# Nanobody substitutions against an Agrobacterium KTSC domain-containing protein

The starting design was a 120-residue nanobody, modelled with all three CDRs against the strands and adjoining loops of a KTSC domain-containing protein from Agrobacterium.

Target sequence: MIIKETDRFLKTEEEHEVYVIYWVDGVRHYYIIPKGFDGFSARRDRDNISVVDNRISKGFRLIRSSSGNDMLLHEALLEGDLLDRLLEPQDPEAVQEFKKKLELNDEKPALF

Starting nanobody: QVQLQESGGGLVQAGGSLRLSCAASGSSFRVNKWGWYRQAPGKQRELVAHSEGPSRTRYADSVKGRFTISRDNAKNTVYLQMNSLKPEDTAVYYCNAEVIGKSLPLTDYWGQGTQVTVSS

Structure prediction before any mutation:
Amino acid sequence: MIIKETDRFLKTEEEHEVYVIYWVDGVRHYYIIPKGFDGFSARRDRDNISVVDNRISKGFRLIRSSSGNDMLLHEALLEGDLLDRLLEPQDPEAVQEFKKKLELNDEKPALF
Amino acid sequence: QVQLQESGGGLVQAGGSLRLSCAASGSSFRVNKWGWYRQAPGKQRELVAHSEGPSRTRYADSVKGRFTISRDNAKNTVYLQMNSLKPEDTAVYYCNAEVIGKSLPLTDYWGQGTQVTVSS
Repeated sequence: MIIKETDRFLKTEEEHEVYVIYWVDGVRHYYIIPKGFDGFSARRDRDNISVVDNRISKGFRLIRSSSGNDMLLHEALLEGDLLDRLLEPQDPEAVQEFKKKLELNDEKPALF
Repeated sequence: QVQLQESGGGLVQAGGSLRLSCAASGSSFRVNKWGWYRQAPGKQRELVAHSEGPSRTRYADSVKGRFTISRDNAKNTVYLQMNSLKPEDTAVYYCNAEVIGKSLPLTDYWGQGTQVTVSS
């Protein structure tokens, strides 16, 4: 999934790959990694956000948190403490580790 | 909970400089985005600058080249260096933080504001 973020005040427009979608009180939220960022950033679904690619890539899992919130996230985030490291504390190696896991999963087609 | 505390405001002559600080305190959290906003009497609150991550900064056109946002992640503190101040910069300045954490949804926190007054 790709979202587009528009900042009308600063007149910027950016596309982000989405790695987590979660819902809190019916409000959709997106976890992204902006360029140069050392972990997840979040966006609420609002006027300046649009979905420009609604496809969910292979390897995403739907889970329910213990607080009852639905989450859709890449399975690589369920391994070890990687999700925690991308949320807090800040860990500059976590982003590179996650990106590498994404590349390996995308490069493993079924062979017949 | 996260609390934000601004400091560094005051009275300054036109052409002068001030440095605002905002410190975040609380239990385990990540600051998603820092922002500085201002509100002059009779006007709406406006964005001055924001910082998202170490290399992503943006400024309002009215302050570009005069103001600099910076951050110290070790202290959970954001700064606004204000140079070449003008009377039209007179306002209450607010810091804002969008915060995330393991158990926290994306949440906005606001400081109490600090007065900046630029006299001619």

In CDR1, Arg30 paired with target Asp38 and Asn32 hydrogen-bonded to target Ser41. CDR2 set Glu52 against target Arg43, and Arg56 and Arg58 against target Glu14. In CDR3, Leu106 lay along target Ala42 to Arg44, and Asp108 paired with that arginine.

All structures and effects on binding were computed rather than measured. Numbering is sequential along each chain and follows no antibody scheme.

1. Ser28 to Gly, Arg30 to Ser and Val31 to Thr were together predicted to be neutral. Position 30 lost its salt bridge to target Asp38, but the pose shifted and framework Gln44 and Glu46 reached target Arg8 and Phe9, perhaps compensating. The starting sequence remained the working design.

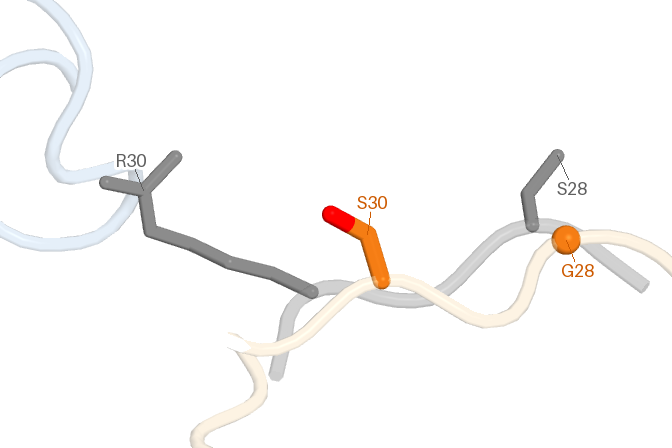
Arg30 to Ser and Ser28 to Gly, with the old binder laid onto the new pose, old side chains gray and new ones orange; target residues, blue in close-ups, are too distant to appear here. Only one of the repeated predictions is pictured each time, with dashes for its possible hydrogen bonds; the text goes by what most predictions agree on, which may be fewer bonds.

2. Phe29 to Trp, Gly53 to Arg and Leu106 to Phe were predicted to impair binding. The complex could not be modelled reliably, leaving no new contacts to interpret. All three added bulk, and any of them could have been responsible.

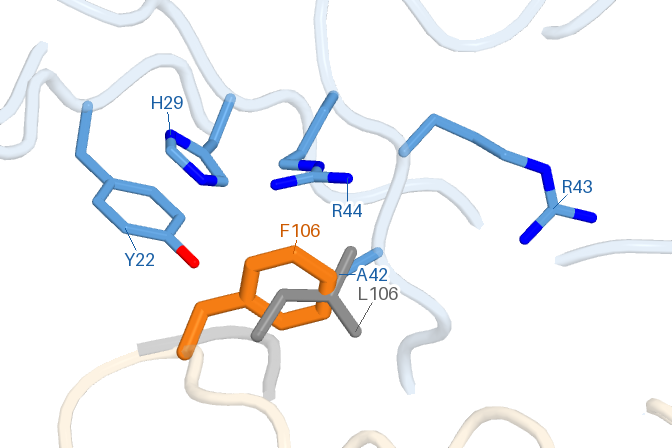
Leu106 to Phe beside target His29, Ala42 and Arg44.

3. Gly53 to Glu with Leu106 to Met was predicted to leave binding about the same. Glu53 gained a salt bridge to target Arg43 and a hydrogen bond to target Ser41. Met106 still lay against target Ala42 and Arg44 but lacked leucine's backbone hydrogen bond. Gain and loss may have cancelled, and neither substitution was kept.

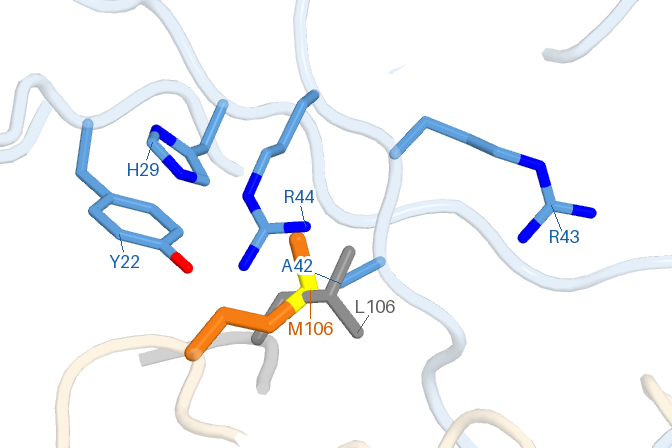
Leu106 to Met among target His29, Ala42, Arg43 and Arg44.

4. Ile100 to Lys and Leu106 to His were predicted to weaken binding severely. Both original side chains had rested on target Ala42, so polar replacements plausibly spoiled a hydrophobic contact, although no dependable pose emerged to confirm this.

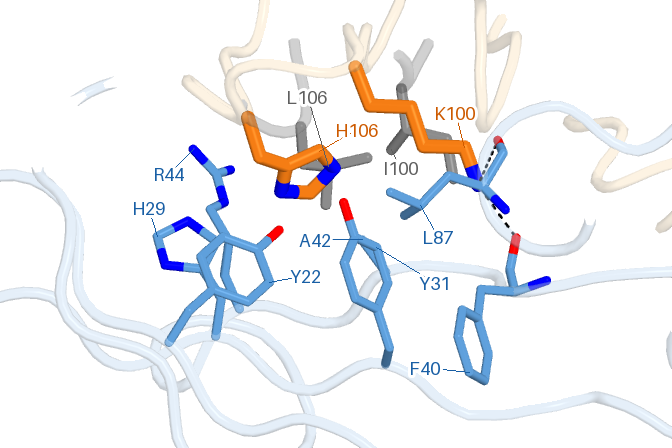
Leu106 to His and Ile100 to Lys near target Tyr31, Ala42 and Arg44.

5. Thr107 to Ser was predicted to be neutral and was not retained. Either residue only grazed target Arg44, which suggested that threonine's methyl group contributed little.

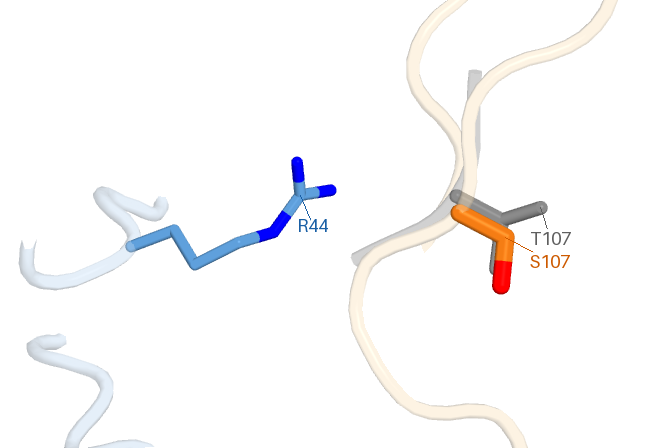
Thr107 to Ser next to target Arg44.

6. Phe29 to Tyr, Asn32 to Pro and Ser55 to Glu were predicted to improve binding, and all entered the working design. Pro32 gave up asparagine's hydrogen bonds to target Ser41 and Ala42 and rested on target Phe37 and Ser41. Proline stacks well against aromatic rings and may also have stiffened CDR1. Tyr29 just reached target Leu87 to Pro89, while Glu55, like serine, skimmed target Lys35 and Gly36. This step alone could not apportion the credit.

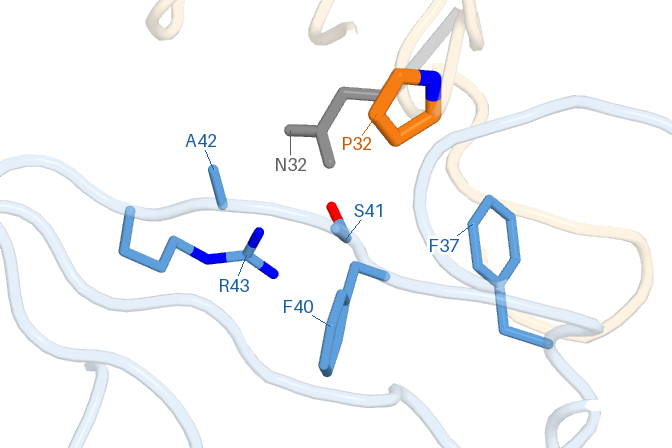
Asn32 to Pro with target Phe37, Ser41 and Ala42.

7. For Pro32 to Asn combined with Pro105 to Asp, the prediction was essentially no change in binding. Asn32 recovered its hydrogen bonds but left target Phe37. Position 105 exchanged contact with target Val24 for hydrogen bonds to target Tyr22 and Ser67. The pair was not adopted.

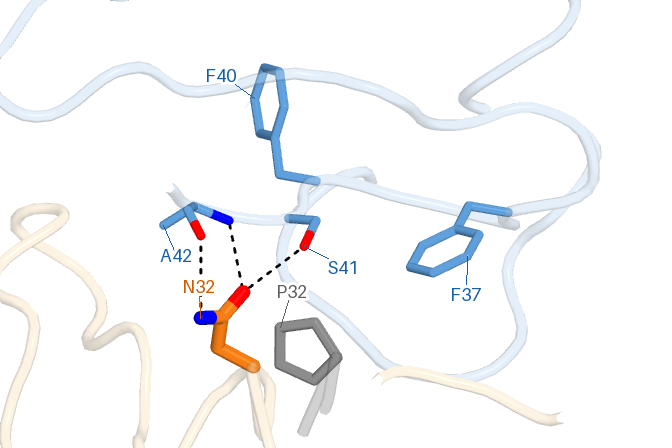
Pro32 to Asn with target Phe37, Ser41 and Ala42.

8. Pro105 to Asp alone was predicted to strengthen binding greatly and joined the working design. Its own contacts did not explain this: proline had rested on target Val24, whereas aspartate merely brushed target Val24, His29 and Tyr31. The benefit may have been indirect, as Tyr29 settled onto target Leu87 and Glu88, and Arg30 onto target Phe37. Since the previous variant differed only at position 32, the comparison also favored proline over asparagine there.

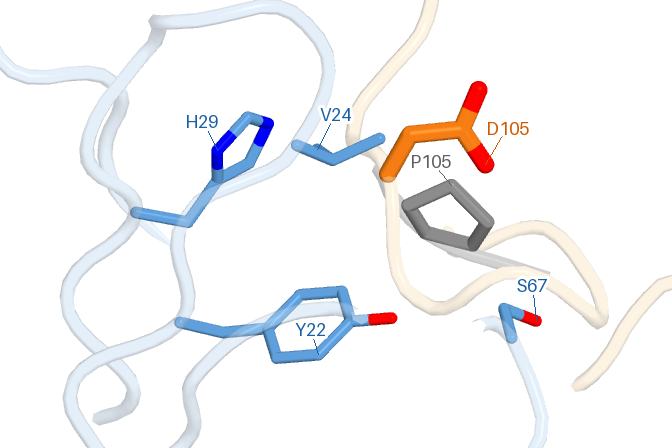
Pro105 to Asp near target Tyr22, Val24, His29 and Ser67.

9. Glu55 to Arg, Ser103 to Leu and Asp105 to Leu were predicted to be strongly deleterious. Leu105 found target Tyr22, but Leu103 made only glancing contacts and Arg55 lost glutamate's packing against target Lys35 and Gly36. The salt bridge from Lys33 to target Glu5 also disappeared. Removing two acidic side chains may have mattered, though neither was tested alone.

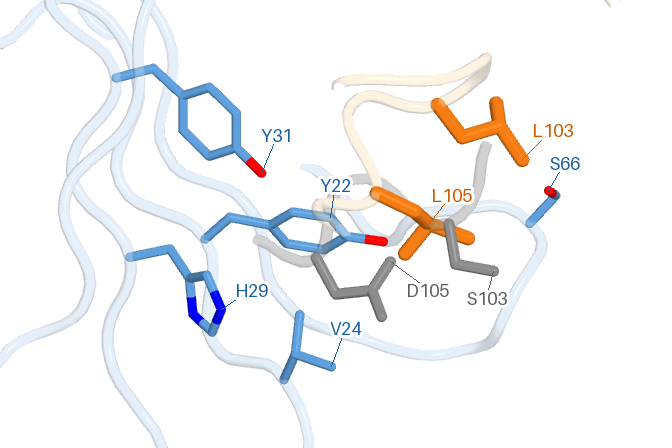
Asp105 to Leu and Ser103 to Leu beside target Tyr22, Val24 and Ser66.

10. Lys102 to Arg was predicted to have no appreciable effect on binding. Both formed a salt bridge with target Glu88, so either positive group apparently served. Lysine stayed.

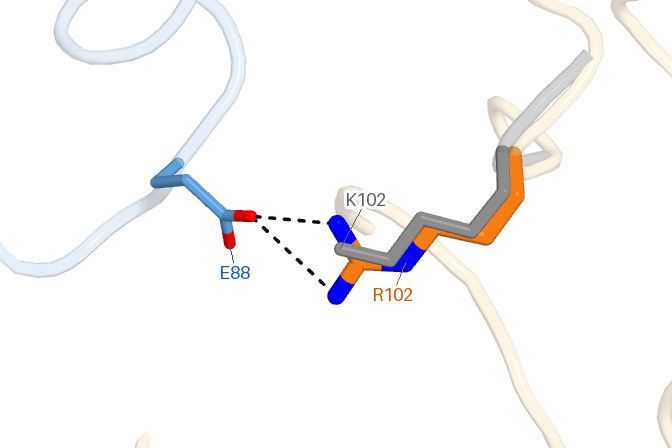
Lys102 to Arg opposite target Glu88.

11. Tyr29 to Phe with Arg58 to Lys was predicted to impair binding sharply. Without its hydroxyl, residue 29 no longer held against target Leu87 and Glu88. Lys58 kept contact with target Leu10 but lost the salt bridge that arginine by then made to target Asp7. Either loss could have contributed.

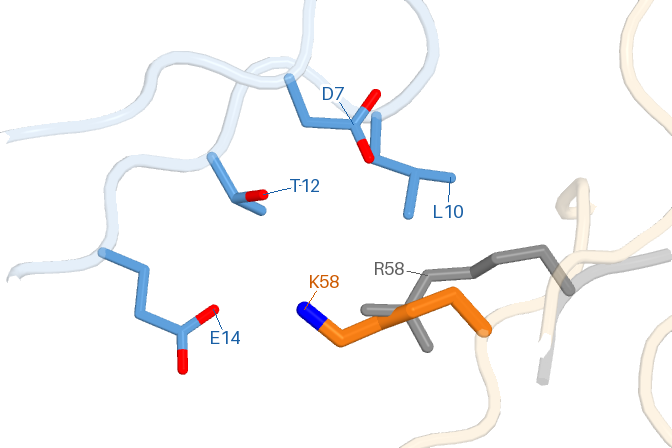
Arg58 to Lys with target Asp7, Leu10 and Glu14.

12. Tyr29 to Gly and Ile100 to Pro were predicted to be highly deleterious, and no trustworthy pose was obtained. Glycine removed the ring that had met target Leu87 and Glu88. Proline may have distorted CDR3 where isoleucine had covered target Tyr31, Ser41 and Ala42.

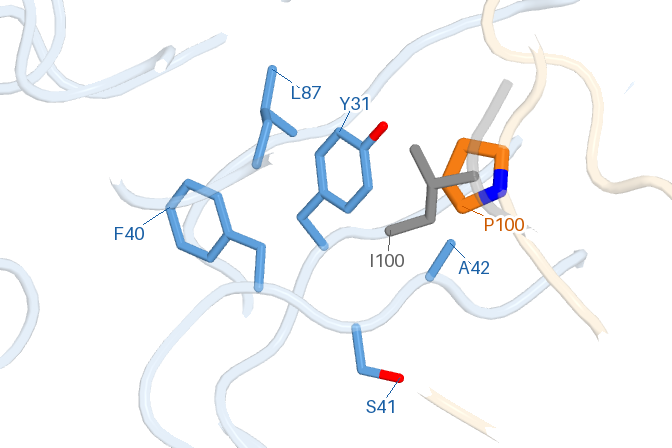
Ile100 to Pro near target Tyr31, Ser41 and Ala42.

13. On its own, Arg56 to Tyr was predicted to weaken binding greatly. Tyrosine still lay against target Pro34, but offered target Glu14 a hydrogen bond in place of a salt bridge. Positive charge therefore seemed valuable here, despite the nearby target Arg43.

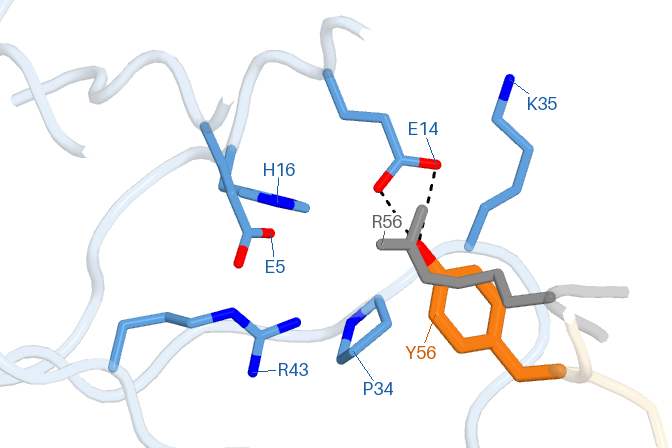
Arg56 to Tyr among target Glu14, Pro34 and Arg43.

14. Pro32 to Val and Asp108 to Leu were predicted to impair binding. Valine preserved the contacts with target Phe37 and Ser41, whereas Leu108 lost the salt bridge to target Arg44 and found no stable partner. The missing charge pair was the likelier cause, although a more flexible CDR1 could not be excluded.

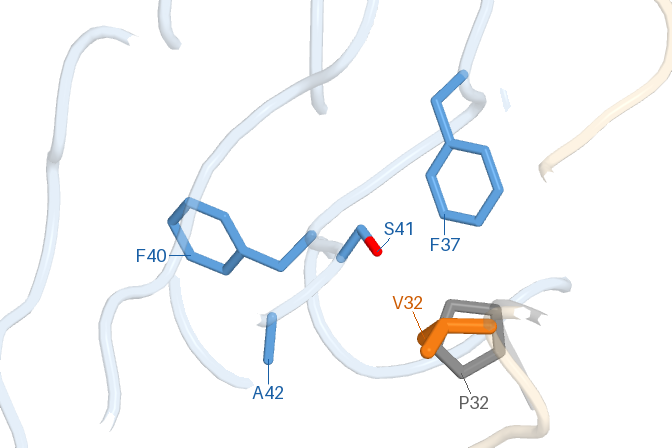
Pro32 to Val beside target Phe37 and Ser41.

15. Pro54 to Ala was predicted to be strongly deleterious. Losing a faint contact with target Gly36 hardly accounted for so large an effect. Proline may instead have held CDR2 in a shape that positioned Glu52 and Arg56.

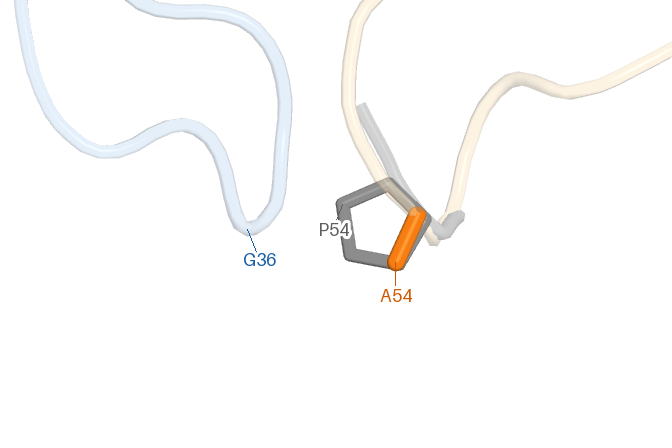
Pro54 to Ala next to target Gly36.

16. Val31 to Thr with Arg58 to Asn was predicted to be beneficial, and both passed into the working design. Position 58 traded its contacts with target Asp7 and Leu10 for packing against target Phe9 and a hydrogen bond to its backbone, so its salt bridge appeared dispensable. Leu104 also gained contact with target Tyr31. Residue 31 had no lasting target contact before or after, but could have acted through loop shape.

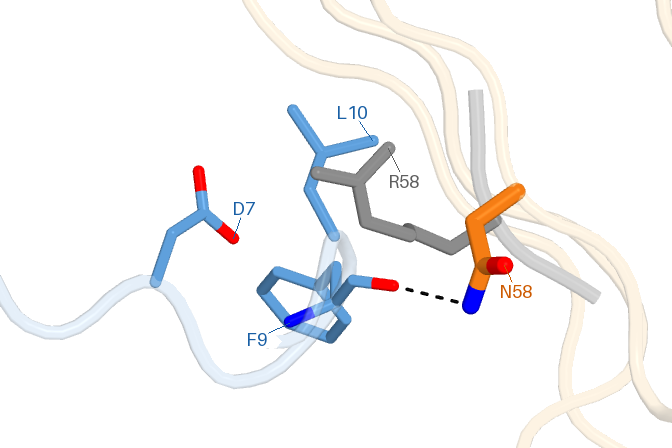
Arg58 to Asn with target Asp7, Phe9 and Leu10.

17. Glu55 to Arg, Ser103 to Phe and Leu104 to Trp were predicted to weaken binding severely. Locally, each gained contacts: Arg55 with target Asp38, Phe103 with target Ser67, and Trp104 with target Met71 and Leu83. However, Arg30 lost its own salt bridge to target Asp38, and Tyr29 left target Leu87 and Glu88. The larger residues may have gained their contacts at CDR1's expense.

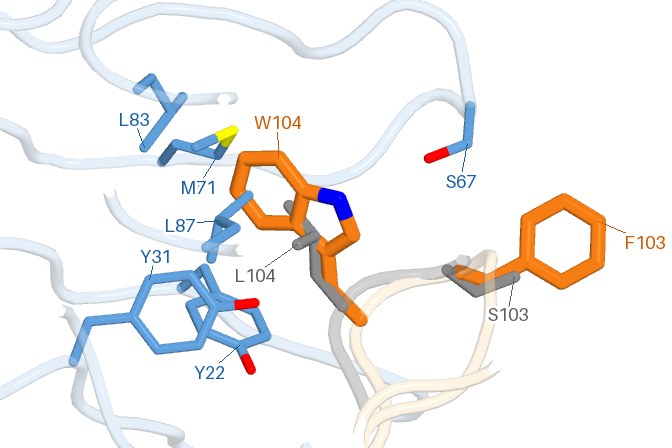
Leu104 to Trp and Ser103 to Phe among target Tyr22, Tyr31, Ser67 and Met71.

18. Ser103 to Lys and Leu104 to Phe were predicted to impair binding. Lys103, like serine, only brushed target Tyr22. Phe104 kept the backbone hydrogen bond to target Tyr31, but its packing moved from that residue to target Met71. Leucine may have fitted this patch better, though the added charge could also have hurt.

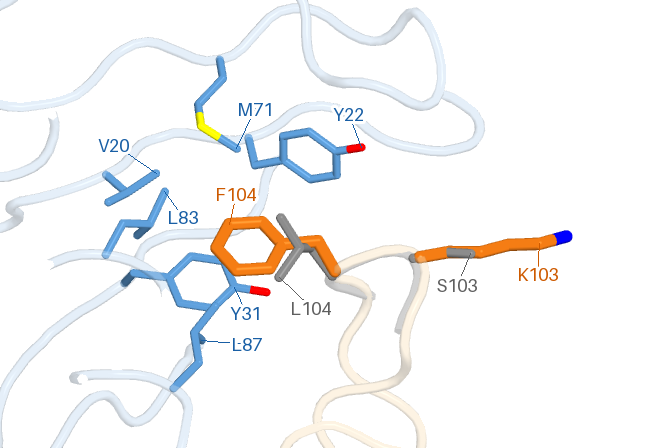
Leu104 to Phe and Ser103 to Lys near target Tyr22, Tyr31, Met71 and Leu87.

The best design overall came from step 16 and was predicted to bind far better than the start. It carried Phe29 to Tyr, Val31 to Thr, Asn32 to Pro, Ser55 to Glu, Arg58 to Asn and Pro105 to Asp, and its interface was modelled with confidence.

Final nanobody: QVQLQESGGGLVQAGGSLRLSCAASGSSYRTPKWGWYRQAPGKQRELVAHSEGPERTNYADSVKGRFTISRDNAKNTVYLQMNSLKPEDTAVYYCNAEVIGKSLDLTDYWGQGTQVTVSS

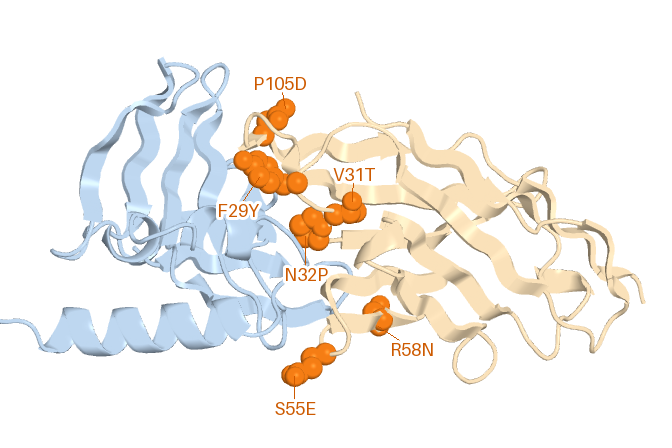
The whole final complex, with the target pale blue, the binder pale orange and side chains that differ from the start as orange spheres.

Against this target, the predictions favored moderately sized hydrophobic residues in CDR3: Ile100 on target Tyr31 and Ala42, Leu104 among target Tyr22, Tyr31 and Leu87, and Leu106 along target Ala42 to Arg44. Complementary charges accompanied them, with Arg56 at target Asp7 and Glu14, Glu52 at target Arg43, Asp108 at target Arg44, Arg30 at target Asp38, and lysine or arginine at position 102 facing target Glu88. The predictions also favored prolines at binder positions 32 and 54 and aspartate at 105. Tyr29 against target Leu87 and Asn58 against target Phe9 were supported only in combination with other substitutions. The changes to avoid were replacing Arg56 or Pro54 and, less certainly, removing the charge of Asp108, putting arginine at 55, or placing polar or bulky aromatic side chains at CDR3's aliphatic contacts.